# A nanobody on the helices of ribosomal protein uL29

A glutamine sits partway along one helix of bacterial uL29, a protein of the large ribosomal subunit. Its amide can both donate and accept hydrogen bonds, and it has small alanines and charged side chains for neighbours. That glutamine lay near the centre of the site covered by the nanobody (VHH) in this design run. Every structure here was predicted and every binding outcome inferred from those predictions, with nothing measured.

The target sequence: MKKEEIKELSIQELTAQIEAAEKAYRELKVAHAISPVDNPAKITKDRREIARLKTVLRQKEIAAAKEAASEVK

The starting nanobody: EVQLVESGGGLVQPGGSLRLSCAASGFSIRYFLMAWFRQAPGKEREGVSGILALIDTTYYADSVKGRFTISSDNAKNTVYLQMNSLRPEDTAVYYCARILGGDPSALDPDDADYWGKGTLVTVSS

Computed backbone of the complex, before any changes:
């Protein structure tokens, strides 16, 4: 299942791929505004895929913070 | 463990075509920038093409644009490079790599965290 595959990614892997995807997404938006080569659904789809990665990254960051706090106790 | 295994190299005449495959294991290619690099004898390894499957984005070196096409099959966890209109200058060992970080358009070999063994492509009459 695709969502489960995302959860297997490390914080470092997610951070790096979000940065790469966001750069590509910004370039796509500029190209589309000047000379549309794709439909508006692709813009929305790509934004949602990046948001999905960000949600999983945030979940992992929260989990890591909780685990670190437990070990200090 | 992460593994990348290239295949499809060989000897081809100028103007010919080859299709390279990179079978990945240990991770899902959907969430990573995957790239092809090549190294000709006596030269440094150079970026050829890349694909970020999550958002269907592809990259190409100027020297191969219009001739090479990168694609992926996420169900098979495999990246492909279709090479058409091959020239003697395309002769090189072609490597599949997983890119972690950096500018995706740069196709910089220093950004790769895993490499395949390479597959030899020879373009000669």
């Amino acid at each position: 299942m695709k969502k489960e595959e995302i959860k297997e990614l490390s914080i470092q892997e997610l951070t790096a791929q979000i940065e790469a995807a966001e750069k590509a997404y910004r370039e796509l938006k500029v190209a589309h505004a000047i000379s549309p080569v794709d439909n508006p659904a692709k813009i929305t789809k790509d934004r949602r895929e990046i948001a999905r990665l960000k949600t999983v990254l945030r979940q992992k960051e929260i989990a890591a913070a909780k685990e670190a706090a437990s070990e200090v106790k | 463990e992460v593994q990348l295994v290239e295949s499809g190299g060989g000897l081809v005449q100028p103007g010919g075509s080859l299709r390279l495959s990179c079978a990945a294991s240990g991770f899902s290619i959907r969430y990573f920038l995957m790239a092809w690099f090549r190294q000709a004898p006596g030269k440094e390894r150079e970026g050829v093409s890349g694909i970020l499957a999550l958002i269907d984005t592809t990259y190409y070196a100027d020297s191969v644009k219009g001739r090479f096409t990168i694609s992926s099959d996420n169900a098979k966890n495999t990246v492909y490079l279709q090479m058409n209109s091959l020239r003697p200058e395309d002769t090189a060992v072609y490597y599949c790599a997983r890119i972690l970080g950096g500018d995706p358009s740069a196709l910089d070999p220093d950004d790769a965290d895993y490499w395949g063994k390479g597959t030899l492509v020879t373009v000669s009459s």

Residues are numbered sequentially along each chain, without an antibody numbering scheme. The glutamine is the target's Q17, and in the starting model it formed hydrogen bonds with the backbone of the binder's L33 and I99. A script chose the mutations, making each candidate from the best design so far, called the reference.

## CDR2 between the helices

The first candidate carried L52R in CDR2, and its complex with the target was predicted to be less stable than the starting one. The binder's leucine had rested against the target's A21. With arginine there, no reliable pose emerged, so its contacts are unknown. An alanine offers only a methyl group, which is plausibly a poor partner for a long, charged side chain.

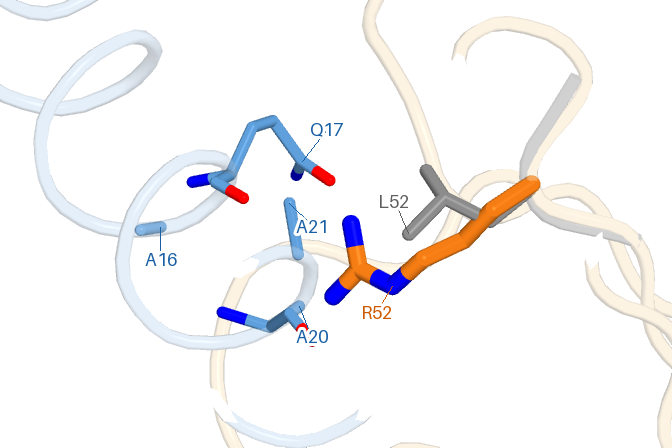
L52R laid onto the earlier pose near the target's A20 and A21, with the old side chain in gray, the new one in orange and target residues in blue. The close-ups each come from a single predicted structure, whose polar contacts are dashed; a bond that most other predictions lack is treated as absent in the text.

Computationally, the binder carrying L54I, also in CDR2, bound less favorably than the reference. L54 had lain against the target's E49 and L53, and the isoleucine version could not be placed with confidence. The two side chains are isomers, but isoleucine branches right beside the backbone. The difficulty may therefore have been one of shape, since the hydrophobic character hardly changed.

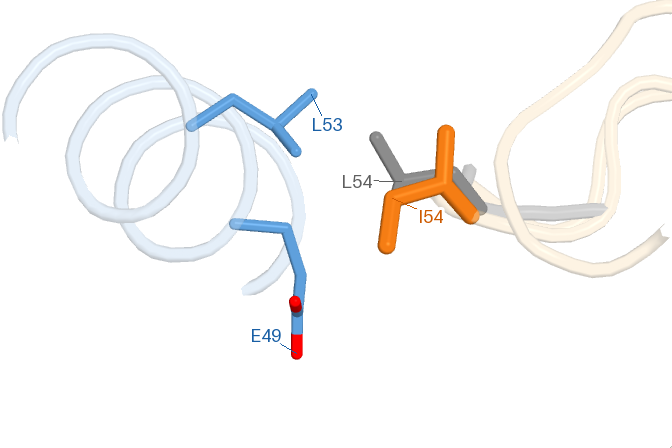
L54I beside the target's E49 and L53.

## CDR3 near Q12 and A16

With L100M in CDR3, the binder showed a large gain in predicted affinity, and this candidate became the reference. Methionine touched the same target residues as leucine had: Q12, E13 and A16. Elsewhere, the binder's L52 picked up a contact with the target's A20.

An unbranched, flexible side chain may settle more closely over an alanine and the carbon stems of its polar neighbours. That is an inference, however, and so small a change in contacts does not fully account for the size of the gain.

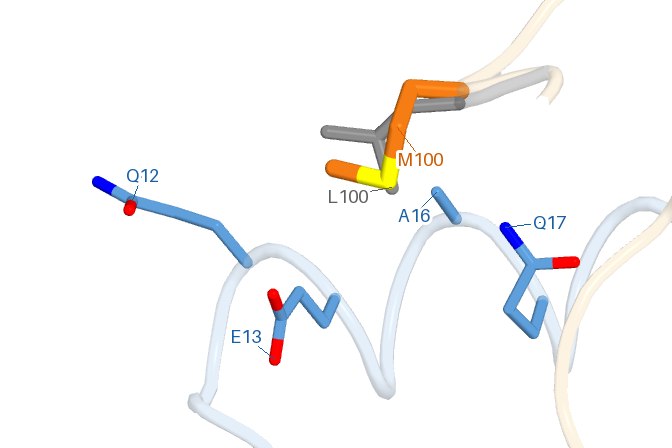
L100M with the target's Q12, E13, A16 and Q17.

## Polar contacts across the loops

Following D56W in CDR2, predicted binding to the target was reduced. The aspartate had formed a salt bridge with the target's K45, whereas tryptophan only grazed K42 and K45. Aromatic rings can pair well with lysines, but this one appears to have given up a charge pair and found little to replace it.

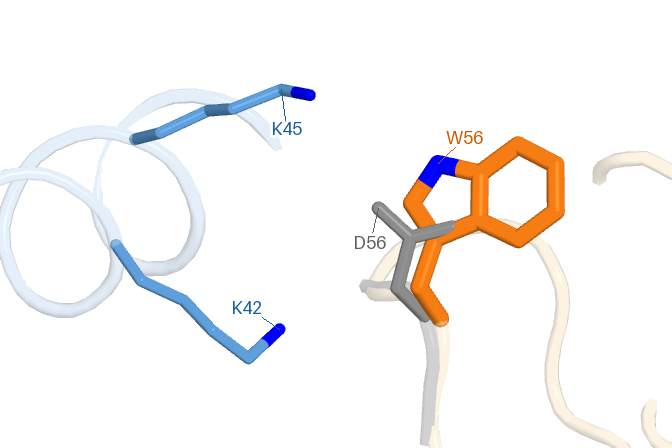
D56W next to the target's K42 and K45.

Against the reference, L33N in CDR1 was predicted to make a much poorer binder. The backbone hydrogen bond to the target's Q17 was present with either residue, and the only loss was a contact between the binder's P104 and the target's K23. These contacts do little to explain the drop. Possibly the leucine supports the nanobody's own loops in a way that a small polar side chain cannot.

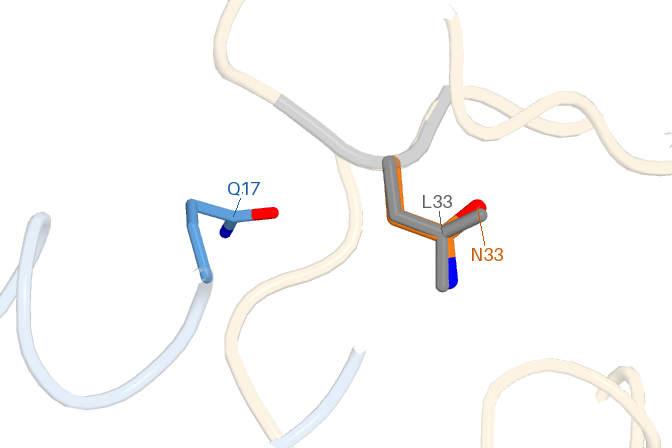
L33N and the target's Q17.

After R98V, at the base of CDR3, the modelled complex was far less stable. The arginine had made a salt bridge with the target's E13, and the valine candidate yielded no trustworthy arrangement of the two proteins. Valine has neither the charge nor the reach to pair with that glutamate, which is a likely reason for the result.

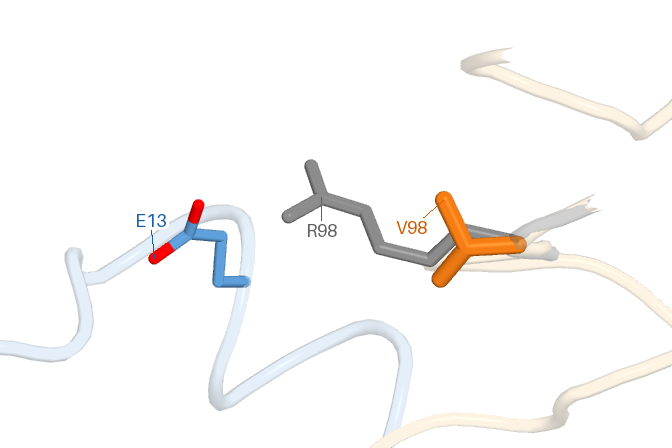
R98V laid onto the earlier pose, with the target's E13.

## The patch around A21 and L53

The binder carrying L54F was computed to bind more favorably than the reference, and it took over that role. Leucine had touched the target's E49 and L53. Phenylalanine kept both and also reached A21 and I50, spanning the two helices. A broad, flat ring seems well suited to this largely nonpolar patch.

The surroundings shifted as well. The binder's D56 gained a backbone hydrogen bond with the target's K42, and the binder's R30 was no longer close to the like charge of the target's R52. In CDR1, Y31 lost touch with the target's L9.

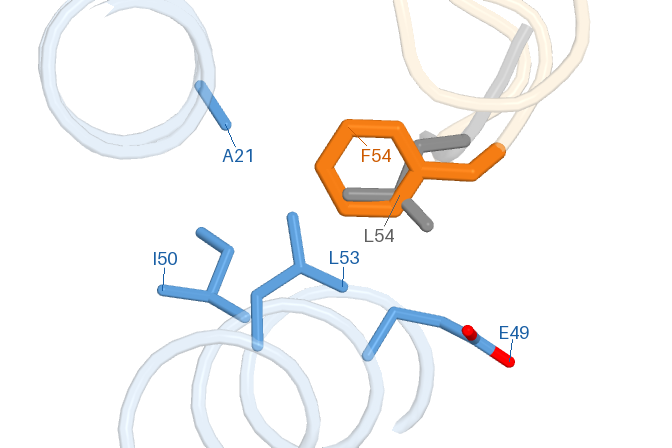
L54F among the target's A21, E49, I50 and L53.

## The alanines and their charged neighbours

Compared with the reference, now L100M+L54F, the binder carrying G101V in CDR3 showed a large loss of predicted affinity. Glycine and valine both merely brushed the target's A16, and the binder's Y31 even regained its contact with L9. The interface gives no clear explanation. Glycine can adopt backbone angles that valine resists, so the cost may have lain in the shape of the loop.

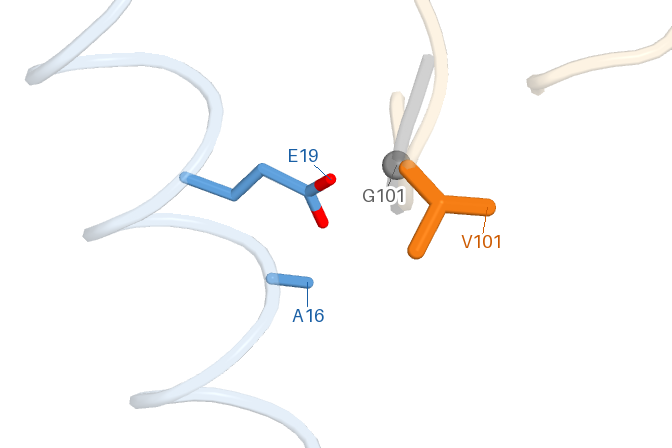
G101V near the target's A16 and E19.

L52R was then tried on this newer reference, and modelled binding was sharply reduced. The leucine by now covered both A20 and A21 of the target, and once again the arginine candidate had no dependable pose. Seeing the same direction in two backgrounds supports the idea that this alanine surface is a poor place for a bulky, charged group.

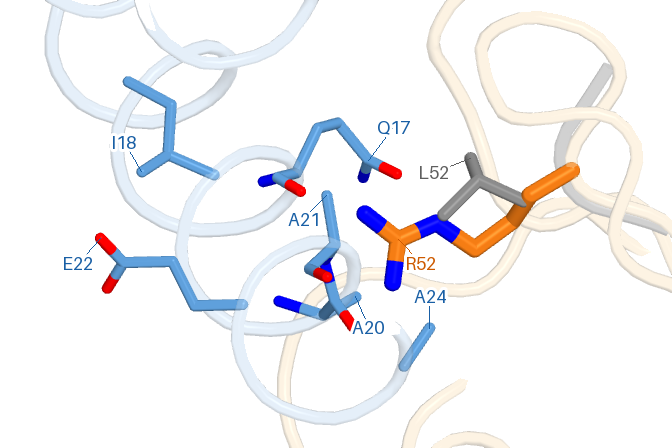
L52R laid onto the earlier pose, facing the target's Q17, A20, A21 and A24.

G102P in CDR3 was predicted to give a better binder than the reference, and it was carried forward. The glycine had made a backbone hydrogen bond with the target's K23, while proline leaned against E19 instead. Next door, the binder's D103 recovered a packing contact with K23 that it had made in the starting design, though it also came near the like charge of the target's E27.

Proline restricts the backbone, and it may have held the loop in a shape that suits the helix. The neighbouring glycines thus responded in opposite ways, although to different replacements.

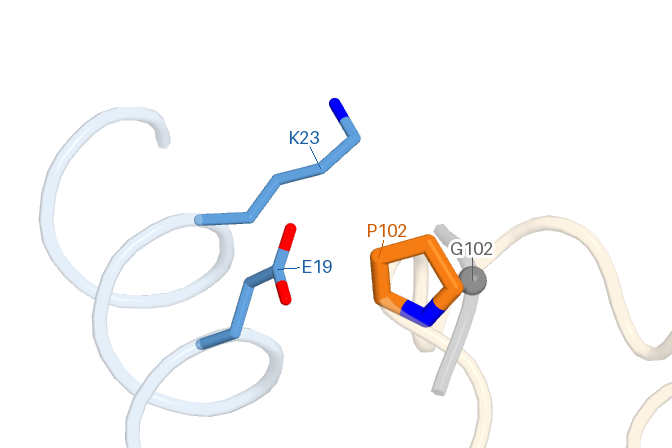
G102P beside the target's E19 and K23.

## CDR3 opposite E13 and K23

Following R98F, made on the L100M+L54F+G102P reference, the complex was expected to be much less stable. The arginine had still been paired with the target's E13, and the prediction did not settle on a convincing pose with phenylalanine. Both a small and a large hydrophobic residue had now fared badly here. That suggests the position depends on arginine's charge or hydrogen bonding, which bulk alone cannot replace.

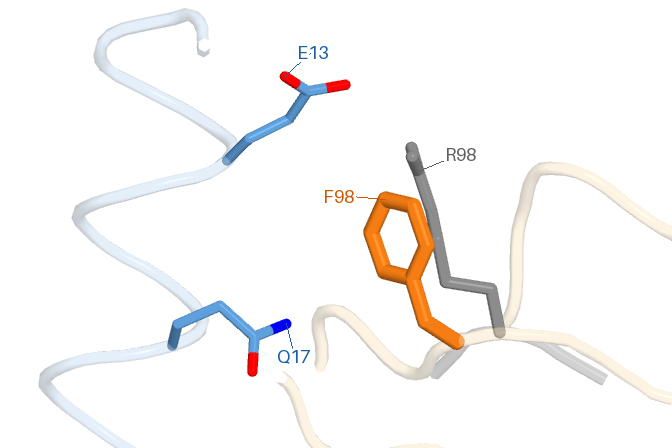
R98F with the target's E13 and Q17.

In the calculations, the binder carrying D103Y bound far less favorably than the reference. The aspartate had both lain against the target's K23 and formed a salt bridge with it. Tyrosine kept only the packing. It also removed the like-charge pairing with E27, and the binder's Y31 touched L9 again, but neither change compensated. The attraction to K23 apparently mattered more than the repulsion from E27.

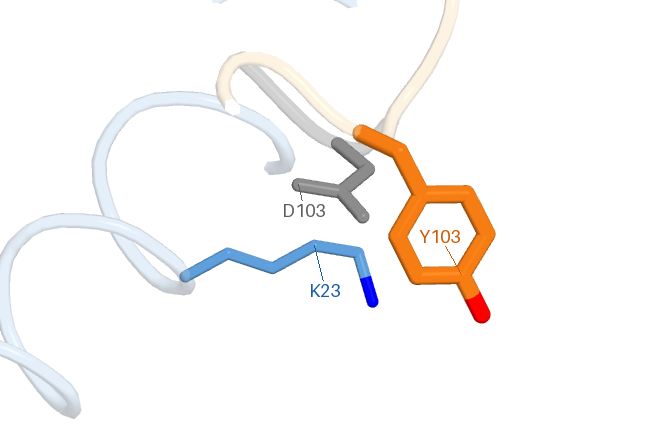
D103Y against the target's K23.

## CDR2 across A21 and D46

The binder carrying L52I showed essentially no change in predicted affinity, so the reference kept its leucine. Where leucine had sat firmly on the target's A20 and A21, isoleucine made only glancing contact with A20, A21 and A24. Taken with the arginine candidates, this suggests that a modest hydrophobic side chain suits the position and that its exact fit matters less.

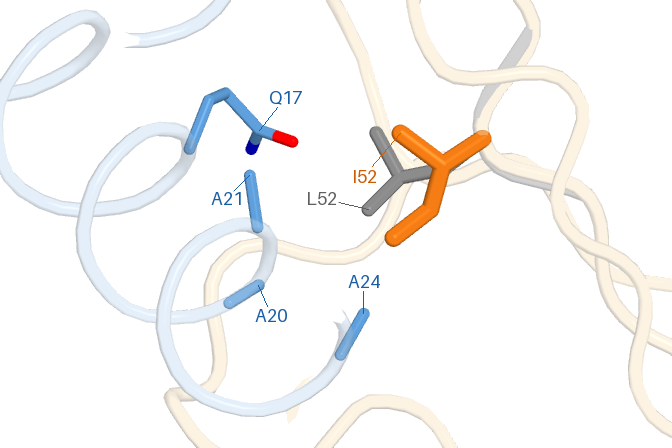
L52I over the target's A20, A21 and A24.

With I55Q, computed binding was greatly reduced. The isoleucine had nestled against the target's A21 and D46, while its backbone formed a hydrogen bond with K42. The position of the glutamine version on the target remained uncertain. Glutamine has the same backbone groups to offer, so the likelier cause was the exchange of a compact, nonpolar side chain for a flexible, polar one between the helices.

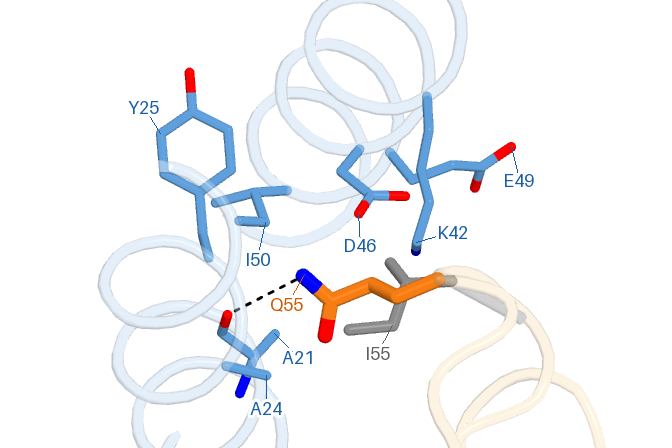
I55Q amid the target's A21, K42, D46 and I50.

## CDR1 and the area around L53

Against the reference, R30E in CDR1 was predicted to leave a poorer binder. The arginine had formed a salt bridge with the target's E49. Glutamate found a different partner in K2, but it also sat close to the negative charge of E5. The binder's Y31 regained L9 here too. The new salt bridge was seemingly worth less than the old one, perhaps because of the acidic neighbour that came with it.

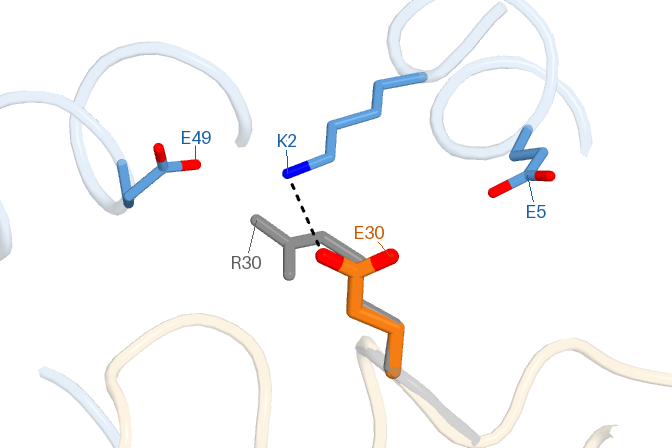
R30E with the target's K2, E5 and E49.

Following Y31H, the modelled complex was about as stable as before, and the mutation was not kept. Histidine lay against the target's I6 and L53 just as tyrosine had, and the binder's F54 gained a backbone hydrogen bond with K45. The smaller ring appears sufficient to cover these residues, with no evident need for the tyrosine hydroxyl.

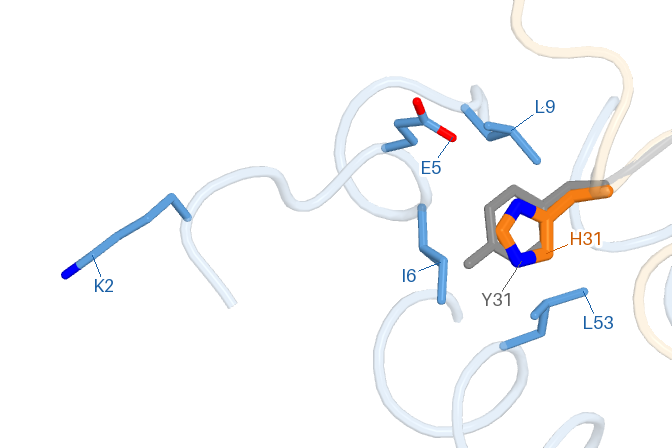
Y31H near the target's I6, L9 and L53.

Computationally, the binder carrying F54W in CDR2 bound less well than the reference. Tryptophan touched the same target residues as phenylalanine: A21, E49, I50 and L53. Around it, however, the binder's R30 lost its salt bridge with E49 and L52 came away from A21, while Y31 gained contacts with E5 and L9. The larger ring may have pushed its neighbours out of place without covering any new target residue itself.

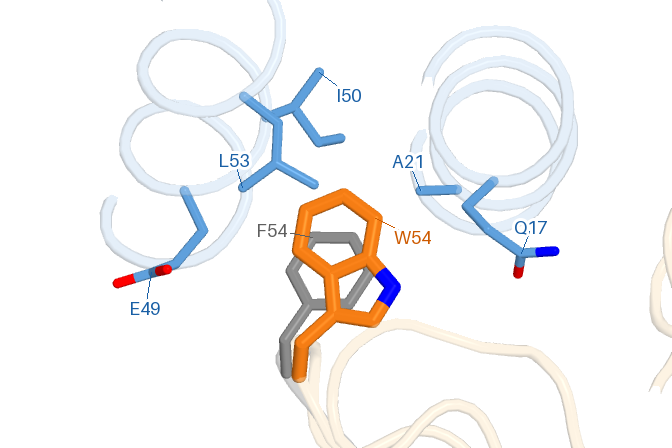
F54W among the target's A21, E49, I50 and L53.

## What the predictions favor on uL29

The best design overall was L100M+L54F+G102P. It was predicted to bind far better than the starting nanobody, and its interface was modelled with confidence.

Its sequence: EVQLVESGGGLVQPGGSLRLSCAASGFSIRYFLMAWFRQAPGKEREGVSGILAFIDTTYYADSVKGRFTISSDNAKNTVYLQMNSLRPEDTAVYYCARIMGPDPSALDPDDADYWGKGTLVTVSS

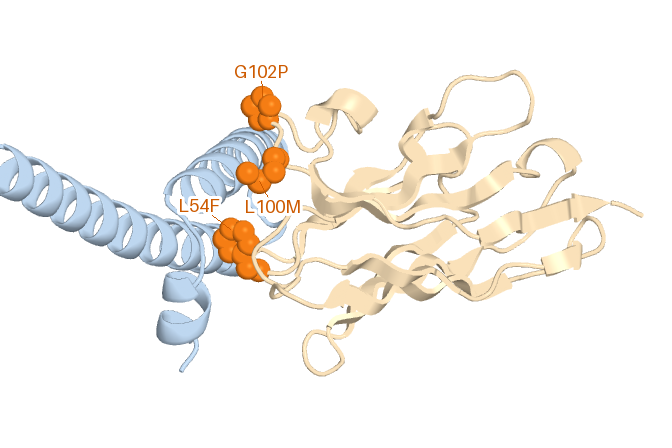
The whole final complex, with the target in pale blue, the binder in pale orange and the side chains that differ from the start as orange spheres.

On the nonpolar parts of this target, the predictions favor carefully sized side chains. Binder position 54 did best with phenylalanine across the target's A21, E49, I50 and L53, while leucine, isoleucine and tryptophan all fell short. Position 100 preferred methionine to leucine over Q12, E13 and A16. Leucine or isoleucine suited position 52 above the alanines, isoleucine suited position 55, and either tyrosine or histidine served at position 31.

Around those contacts, the models favor keeping the binder's charge pairs: R30 with the target's E49, D56 with K45, R98 with E13 and D103 with K23. Every replacement tried at those positions lowered predicted binding. They also favor leucine at 33, whose backbone meets Q17 along with that of I99, and glycine at 101 followed by proline at 102.

The changes to avoid, by these predictions, are arginine over the alanine patch, polar amides at 33 or 55, valine at 101, and aromatic or aliphatic residues in place of a salt bridge. Added contacts were not a reliable guide on their own, since Y31 regained the target's L9 in several candidates that were predicted to bind worse.